The target was large ribosomal subunit protein bL17.

Target sequence: MKHKIKKRKLSRCTEHRLSMLKNLSISLINHEQIITTLPKAKELRPYVEKFITIAKNKNTLHGRRLLLSRLHNNKLVVDKLLNVLASRYQGCKGGYSRVMKFSTRKGDCASMAVIELVNRDVTAKGKVCDKNKEKNEVATKS

Starting minibinder sequence: HESDEELIQRLMRKAIAYLEARGVSRRFAVRMLGRVFNMLERQIARDPGGDEAALRRFMERLMAAQ

A model of the two together, with the target as the first chain:
């Protein structure tokens, strides 16, 4: 191990962590907005955005089979990715979700967050994606 | 078959929609969601049947205190 602190991807995930990420992804795709702990939300964000990118770029039988293999063969979720979310985010190049820390629970300081898909309600009220609001919250200590 | 966690998820989504409909600032929304989450966890442990009505009353009180 190098003695400097570096950000590296772990070489493999545990089966428990992968199962958690798949379940959270299914829930987020279904509800488009979920509550979880901040660490889980931060890990989920790139994971679920990858599925949206696949659905946008490989809206084919190939892409469908790939998404099914990654999402417990959940046809409803994969169909929503391909038929609804892919077209919704065609004009975006990433940033399909956002994370908002909303609480530190009293006593134990558990960090809770909302993770949601961008543009879920924006067509009714707000016309901008929240991209330019995120930069002031990136550098938080853990 | 809605678990307590699924119920909290659904009610928190309703609370977020309420705050978004009022156009409150992000800082205010963050504080209010924390209060709502703590209230829901306490309320569901004691009386699951009234949770939506309790949420509405609680949100109205929080907005009035502004």
């Amino acid at each position: 191990m190098k003695h400097k602190i570096k950000k590296r991807k772990l070489s493999r995930c545990t089966e428990h962590r992968l199962s958690m990420l798949k379940n959270l992804s299914i829930s987020l795709i279904n509800h488009e907005q979920i509550i979880t702990t901040l660490p889980k939300a931060k890990e989920l964000r790139p994971y679920v955005e990858k599925f949206i990118t696949i659905a946008k770029n490989k809206n084919t039988l190939h892409g469908r089979r790939l998404l099914l293999s990654r999402l417990h063969n959940n046809k409803l979720v994969v169909d929503k990715l391909l038929n609804v979310l892919a077209s919704r985010y065609q004009g975006c190049k990433g940033g399909y979700s956002r994370v908002m820390k909303f609480s530190t629970r009293k006593g134990d300081c558990a960090s809770m967050a909302v993770i949601e898909l961008v543009n879920r309600d924006v067509t009714a009220k707000g016309k901008v994606c929240d991209k330019n609001k995120e930069k002031n919250e990136v550098a938080t200590k853990s | 078959h809605e678990s307590d966690e699924e119920l909290i998820q659904r009610l928190m989504r309703k609370a977020i929609a309420y705050l978004e409909a009022r156009g409150v600032s992000r800082r205010f929304a963050v504080r209010m969601l924390g209060r709502v989450f703590n209230m829901l966890e306490r309320q569901i442990a004691r009386d699951p049947g009234g949770d939506e009505a309790a949420l509405r009353r609680f949100m109205e009180r929080l907005m009035a205190a502004q």

All structures and binding outcomes described here were predicted by computation rather than measured.

The first candidate carried the binder mutations Arg26→Tyr and Glu41→Ile, and it ranked far below the starting parent sequence. In helix 2, Arg26 had packed against target Met100, close to the similarly charged Arg98, while Glu41 had formed a salt bridge with target Arg105. The mutant could not be placed reliably on the target, so loss of that bridge was only a possible cause.

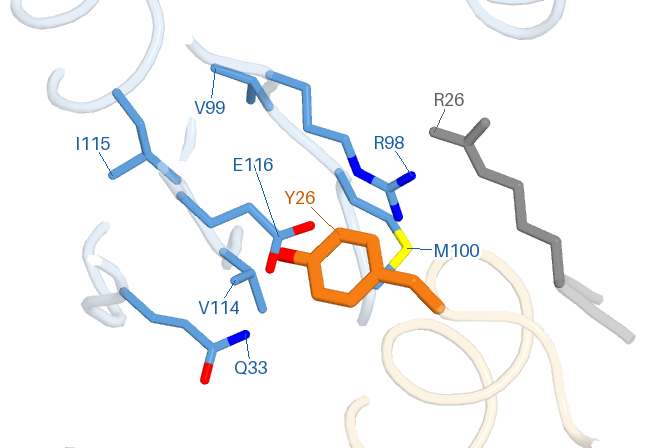
Arg26→Tyr overlaid on the parent pose, with the old side chain gray, the new one orange, and target residues including Arg98, Met100 and Glu116 blue. The close-ups each come from a single predicted structure, whose polar contacts are dashed; the text goes by what most predictions agree on, which may be fewer bonds.

Arg26→Asn with Glu41→Tyr was predicted to be deleterious. Asn26 hydrogen-bonded to target Glu116, and binder Val30 gained packing against target Val114, but Tyr41 found no stable partner. The new contacts apparently did not make up for those lost with target Met100 and Arg105.

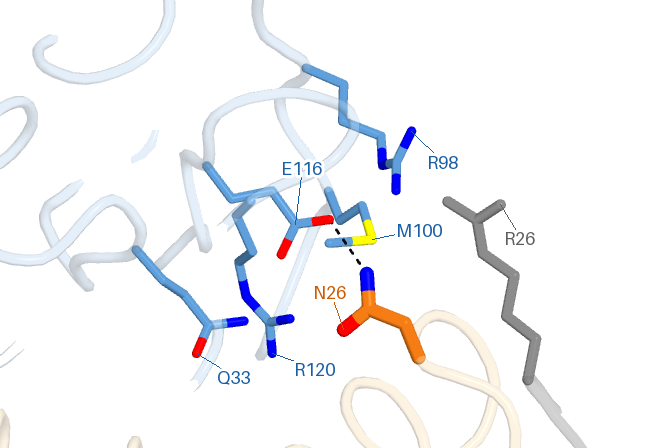
Arg26→Asn near target Arg98, Met100 and Glu116, with the parent overlaid on the new pose.

When Glu20→Ser was combined with Glu41→Tyr, predicted affinity was much lower. Glu20, in helix 1, had paired with target Arg120 despite lying near the acidic Glu116 and Asp121. No dependable complex emerged, perhaps because removing both salt bridges outweighed any relief from repulsion.

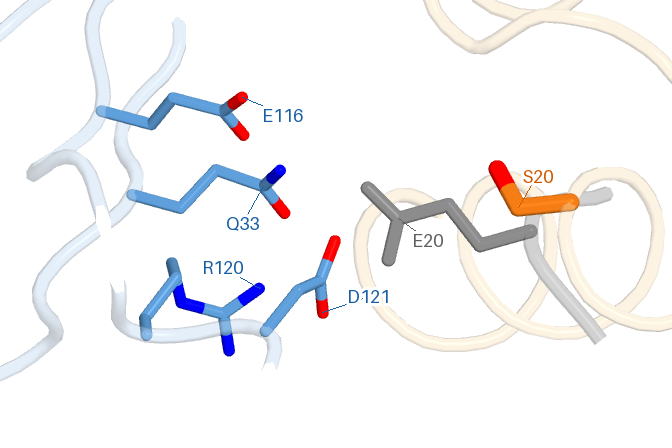
Glu20→Ser beside target Glu116, Arg120 and Asp121.

A candidate bearing Val30→Phe and Leu33→Met ranked lower than the parent sequence. Both original helix 2 residues had rested against target Phe102. The replacements were still hydrophobic but may have fitted the ring less well; their contacts were too uncertain to tell.

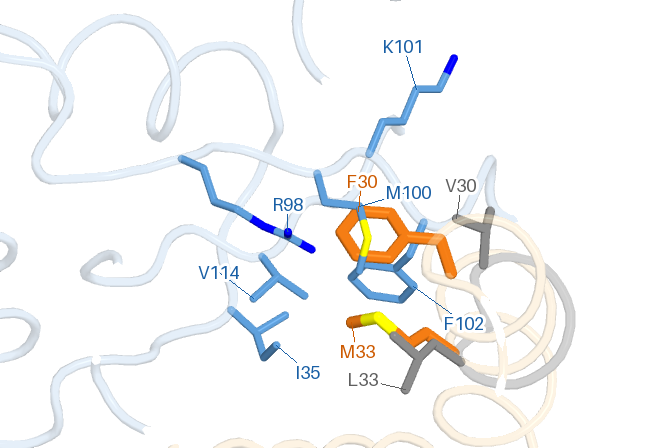
Val30→Phe and Leu33→Met overlaid on the parent pose near target Met100, Phe102 and Val114.

Gln9→His together with Glu41→Met was predicted to be strongly deleterious. Gln9, in helix 1, had packed against target Ile35 and hydrogen-bonded to its backbone, a geometry that a stiffer histidine might not reproduce. The bridge to target Arg105 was also removed, however, and there was no reliable pose to interpret.

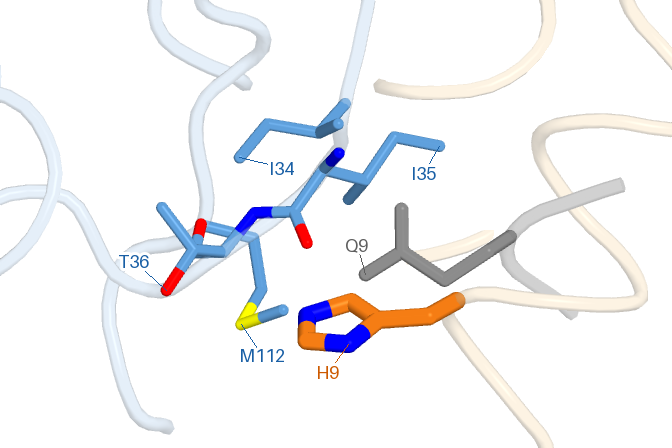
Gln9→His beside target Ile34, Ile35 and Thr36.

Combining Ile16→Leu, Asn38→Tyr and Glu41→Lys lowered predicted affinity. Ile16 had packed from helix 1 against target Gln33 and Val114, whereas Asn38 in helix 2 had only grazed target Arg105. The new binding mode was unresolved, although a lysine facing that arginine would be expected to turn attraction into repulsion.

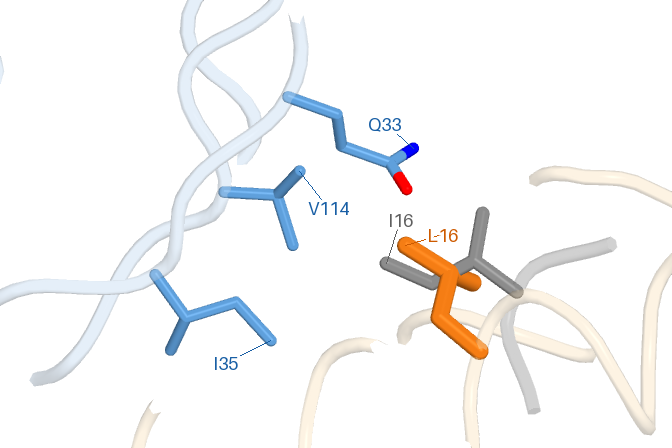
Ile16→Leu with target Gln33, Ile35 and Val114.

The helix 1 mutations Met12→Tyr and Ile16→Tyr gave a candidate that ranked lower. Met12 had lain against target Ile35 and Phe102, and Ile16 against target Gln33 and Val114. Bulky rings may have crowded this patch, but no trustworthy placement was available to confirm it.

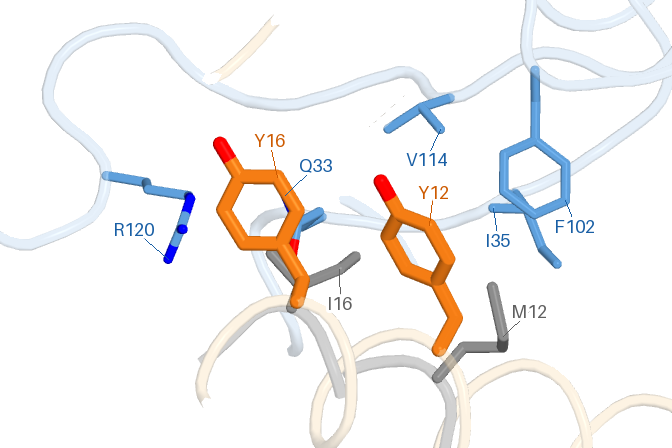
Met12→Tyr and Ile16→Tyr near target Gln33, Ile35, Phe102 and Val114.

Ala29→Leu, Gly34→Ala and Asp51→Ala together were predicted to be strongly beneficial, and all entered the parent sequence. Ala29 in helix 2 had made no lasting contact, whereas the longer leucine reached target Met100. Position 34 still only brushed target Phe102 and Ser103, and position 51, in helix 3, remained without a partner. Binder Phe37 gained packing with target Ile35, and binder Asn38 bonded to the backbone of target Thr104, while binder Met12 and Val30 left target Phe102. The hydrophobic contact of Leu29 was a plausible contributor, but it was not tested alone.

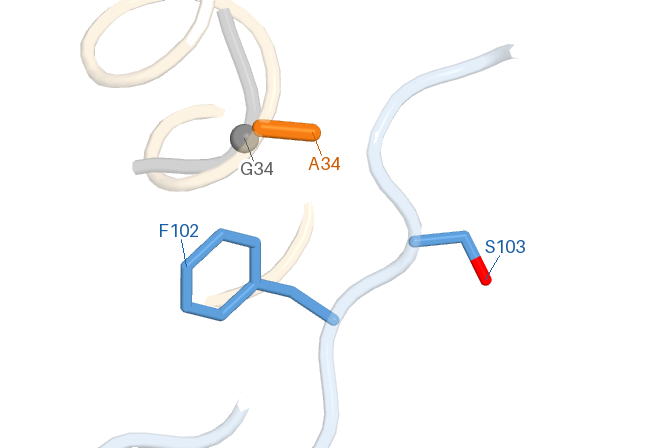
Gly34→Ala near target Phe102 and Ser103, with the preceding parent overlaid on the new pose.

On this background, Gln9→Val with Glu20→Asp ranked far lower. Valine could not supply the side-chain hydrogen bond to the backbone of target Ile35, and the shorter aspartate may have reached target Arg120 less easily. Neither explanation could be checked, because the binder's position was uncertain.

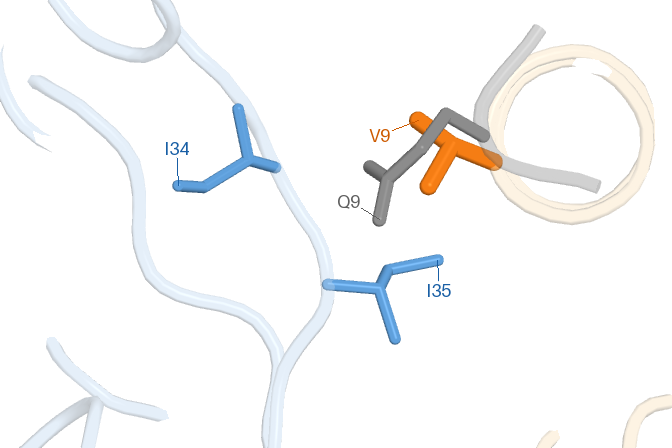
Gln9→Val beside target Ile34 and Ile35.

With His1→Ser, Gln9→Trp and Phe37→Tyr, predicted affinity was lower. Position 1 had no stable contact in either form, but the binder as a whole shifted. Trp9 left target Ile35 to lie against His31 and Ile34 and bond to the Gln33 backbone. In helix 2, Phe37 had touched target Ile35, Phe102, Thr104 and Met112; Tyr37 kept only Met112, adding packing with target Thr36 and Thr37 and a hydrogen bond to Thr36. These contacts seemed a poor exchange for the original hydrophobic cluster.

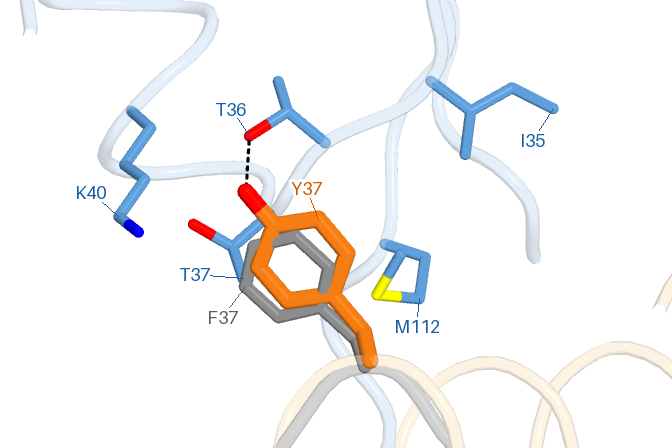
Phe37→Tyr near target Ile35, Thr36, Thr37 and Met112, with the parent overlaid on the new pose.

The pair Arg13→Tyr and Leu33→Trp was predicted to be highly deleterious. In an altered pose, Tyr13 in helix 1 retained the bond to the backbone of target Gln33, but lost arginine's bond to target His31 and its packing against both residues. Trp33 touched target Phe102 and Val114 as leucine had. The losses pointed to position 13, although the larger tryptophan could have driven the shift.

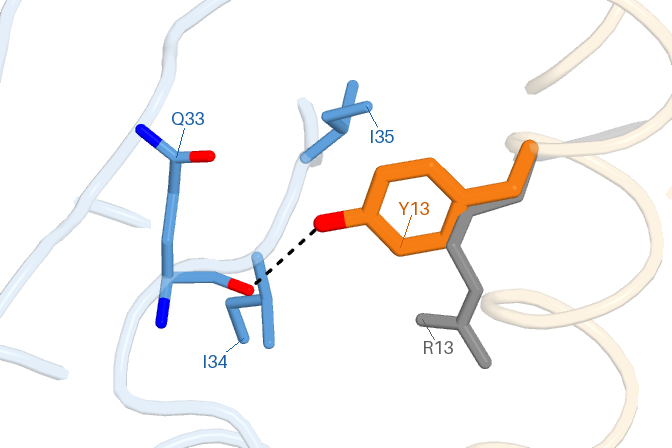
Arg13→Tyr near target Gln33, Ile34 and Ile35, with the parent overlaid on the new pose.

A candidate carrying Glu20→Arg and Val30→Lys ranked higher and became the parent sequence. Reversing the charge at position 20 replaced repulsion from target Glu116 with a salt bridge, at the price of losing the bridge to target Arg120 and placing positive charge near it and Arg98. Lys30 packed against target Met100, as valine had. Binder Gln9 gained contact with target Ile34 and binder Met12 regained target Phe102, while binder Asn38 lost its backbone bond. The new charge pairing may have helped, though its effect was not separated from that of Lys30.

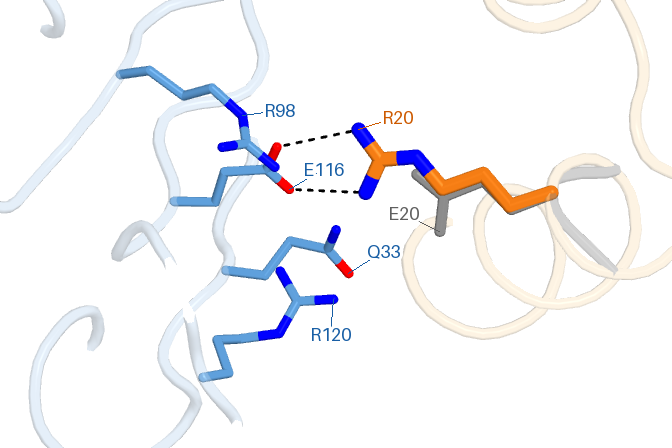
Glu20→Arg among target Arg98, Glu116 and Arg120, with the preceding parent overlaid on the new pose.

Met12→Tyr with Phe37→Thr sharply lowered predicted affinity. Tyr12 kept target Ile35 but lost Phe102, and the small Thr37 merely skimmed Phe102 where phenylalanine had covered target Ile35, Phe102 and Met112. Binder Arg13 also lost its bond to the backbone of target Gln33. Thinner hydrophobic packing was the likely cause.

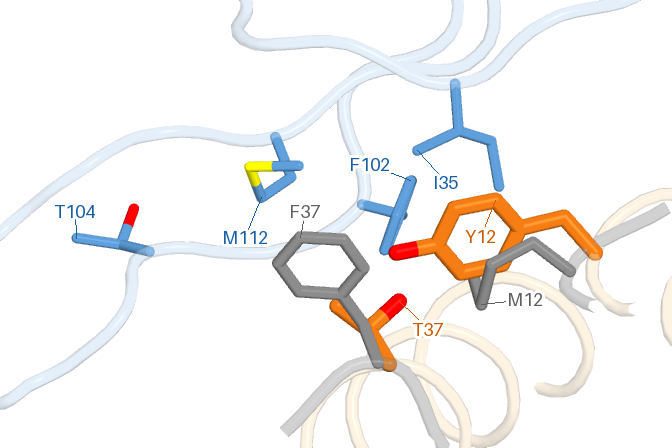
Phe37→Thr and Met12→Tyr with target Ile35, Phe102, Thr104 and Met112.

Introducing Met12→Arg and Arg26→Pro produced a candidate that ranked far lower. Met12 had occupied the nonpolar surface of target Ile35 and Phe102, an unpromising site for a charge. Arg26 had scarcely touched target Met100, but proline lacks a backbone amide hydrogen and might have disturbed helix 2. The complex could not be modelled with confidence.

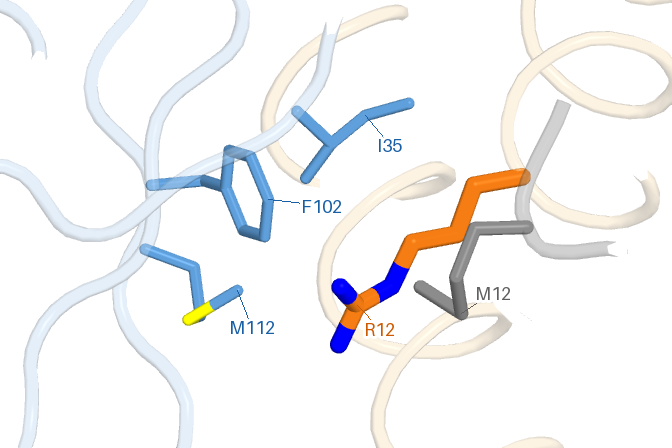
Met12→Arg near target Ile35, Phe102 and Met112.

Gln9→Met, Arg26→Ile and Ala34→Ser were jointly predicted to be strongly deleterious. Ile26 packed against target Met100, and Ser34 exchanged packing against target Ser103 for a bond to its backbone. Met9 still touched target Ile34 but lost both the packing and the hydrogen bond with Ile35, a loss that may have outweighed the additions.

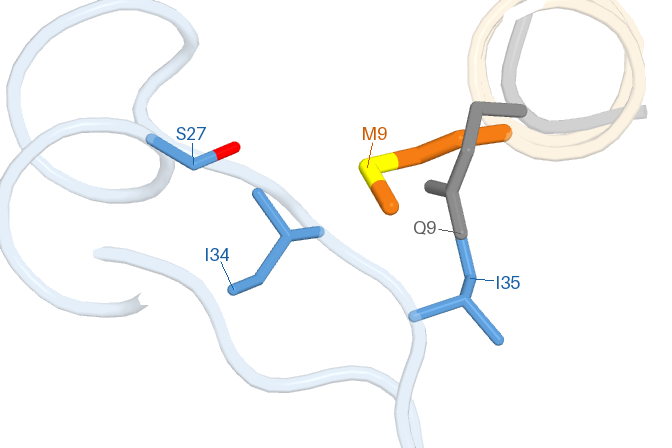
Gln9→Met with target Ser27, Ile34 and Ile35.

With Ile8→Phe and Ala34→Gly, predicted affinity was higher, and both mutations were carried forward. Ile8 in helix 1 had lacked a steady partner, and Phe8 only just reached target Ile35. Restoring Gly34 reduced packing against target Ser103 to light contact with Phe102, Ser103 and Thr104. Binder Asn38 recovered its bond to the Thr104 backbone, while binder Gln9 and Met12 lost target Ile34 and Phe102, respectively. Glycine may have let helix 2 settle against this loop, but the contacts did not clearly explain the gain.

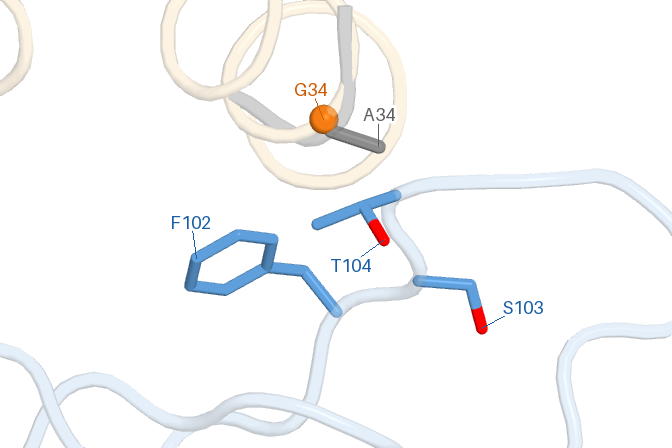
Ala34→Gly beside target Phe102, Ser103 and Thr104.

Arg20→Tyr with Gly34→Tyr ranked below the parent sequence. Tyr20 replaced the salt bridge to target Glu116 with a hydrogen bond and packing. Tyr34 lay against target Ser103, and binder Phe8 against target Ile35. However, binder Phe37 lost target Ile35 and Thr104, binder Asn38 lost its backbone bond, and binder Arg26 approached the positive target Arg98. Either the lost charge pair or the added bulk at position 34 could have been responsible.

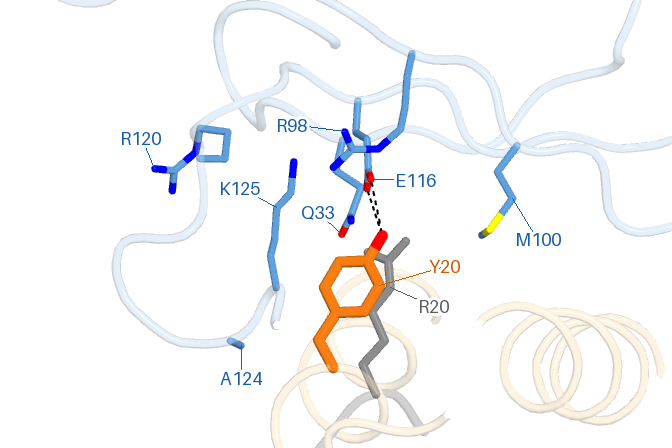
Arg20→Tyr near target Arg98, Glu116 and Arg120.

The best design overall ranked far above the start and carried Ile8→Phe, Glu20→Arg, Ala29→Leu, Val30→Lys and Asp51→Ala.

Its sequence was: HESDEELFQRLMRKAIAYLRARGVSRRFLKRMLGRVFNMLERQIARDPGGAEAALRRFMERLMAAQ

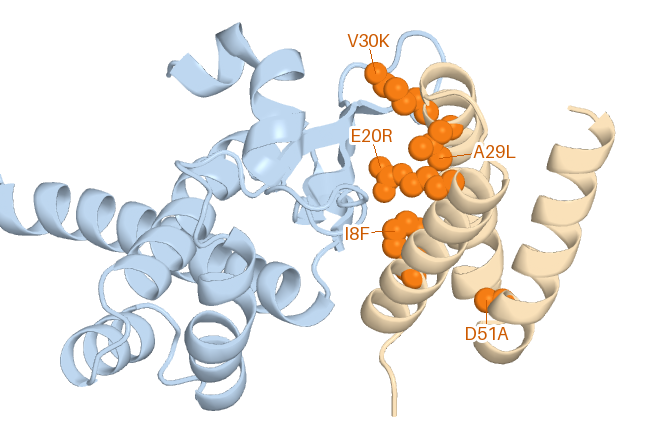
The final complex, with the target pale blue, the binder pale orange and side chains that differ from the start as orange spheres.

The predictions favored a binder that covered the target's strands with hydrophobic side chains and bordered them with polar contacts. In the confidently modelled final interface, helix 1 placed Met12 on target Ile35 and Ile16 on target Gln33 and Val114. Helix 2 placed Leu33 on target Phe102 and the aromatic Phe37 across target Ile35, Phe102, Thr104 and Met112, while Leu29 and the long side chains of Arg26 and Lys30 met target Met100. The favored polar residues were Gln9 for the backbone of target Ile35, Arg13 for target His31 and Gln33, a positive Arg20 for target Glu116, and Asn38 for the backbone of target Thr104, with a very small residue at binder position 34.

The predictions disfavored candidates that replaced binder Gln9, Arg13, Ile16, Arg26, Leu33 or Phe37, put tyrosine or arginine at position 12, or put serine or tyrosine at position 34. Those replacing Glu41 also ranked lower, although its salt bridge was absent from the final interface. Because every candidate combined mutations, these preferences applied more securely to the combinations than to any single residue.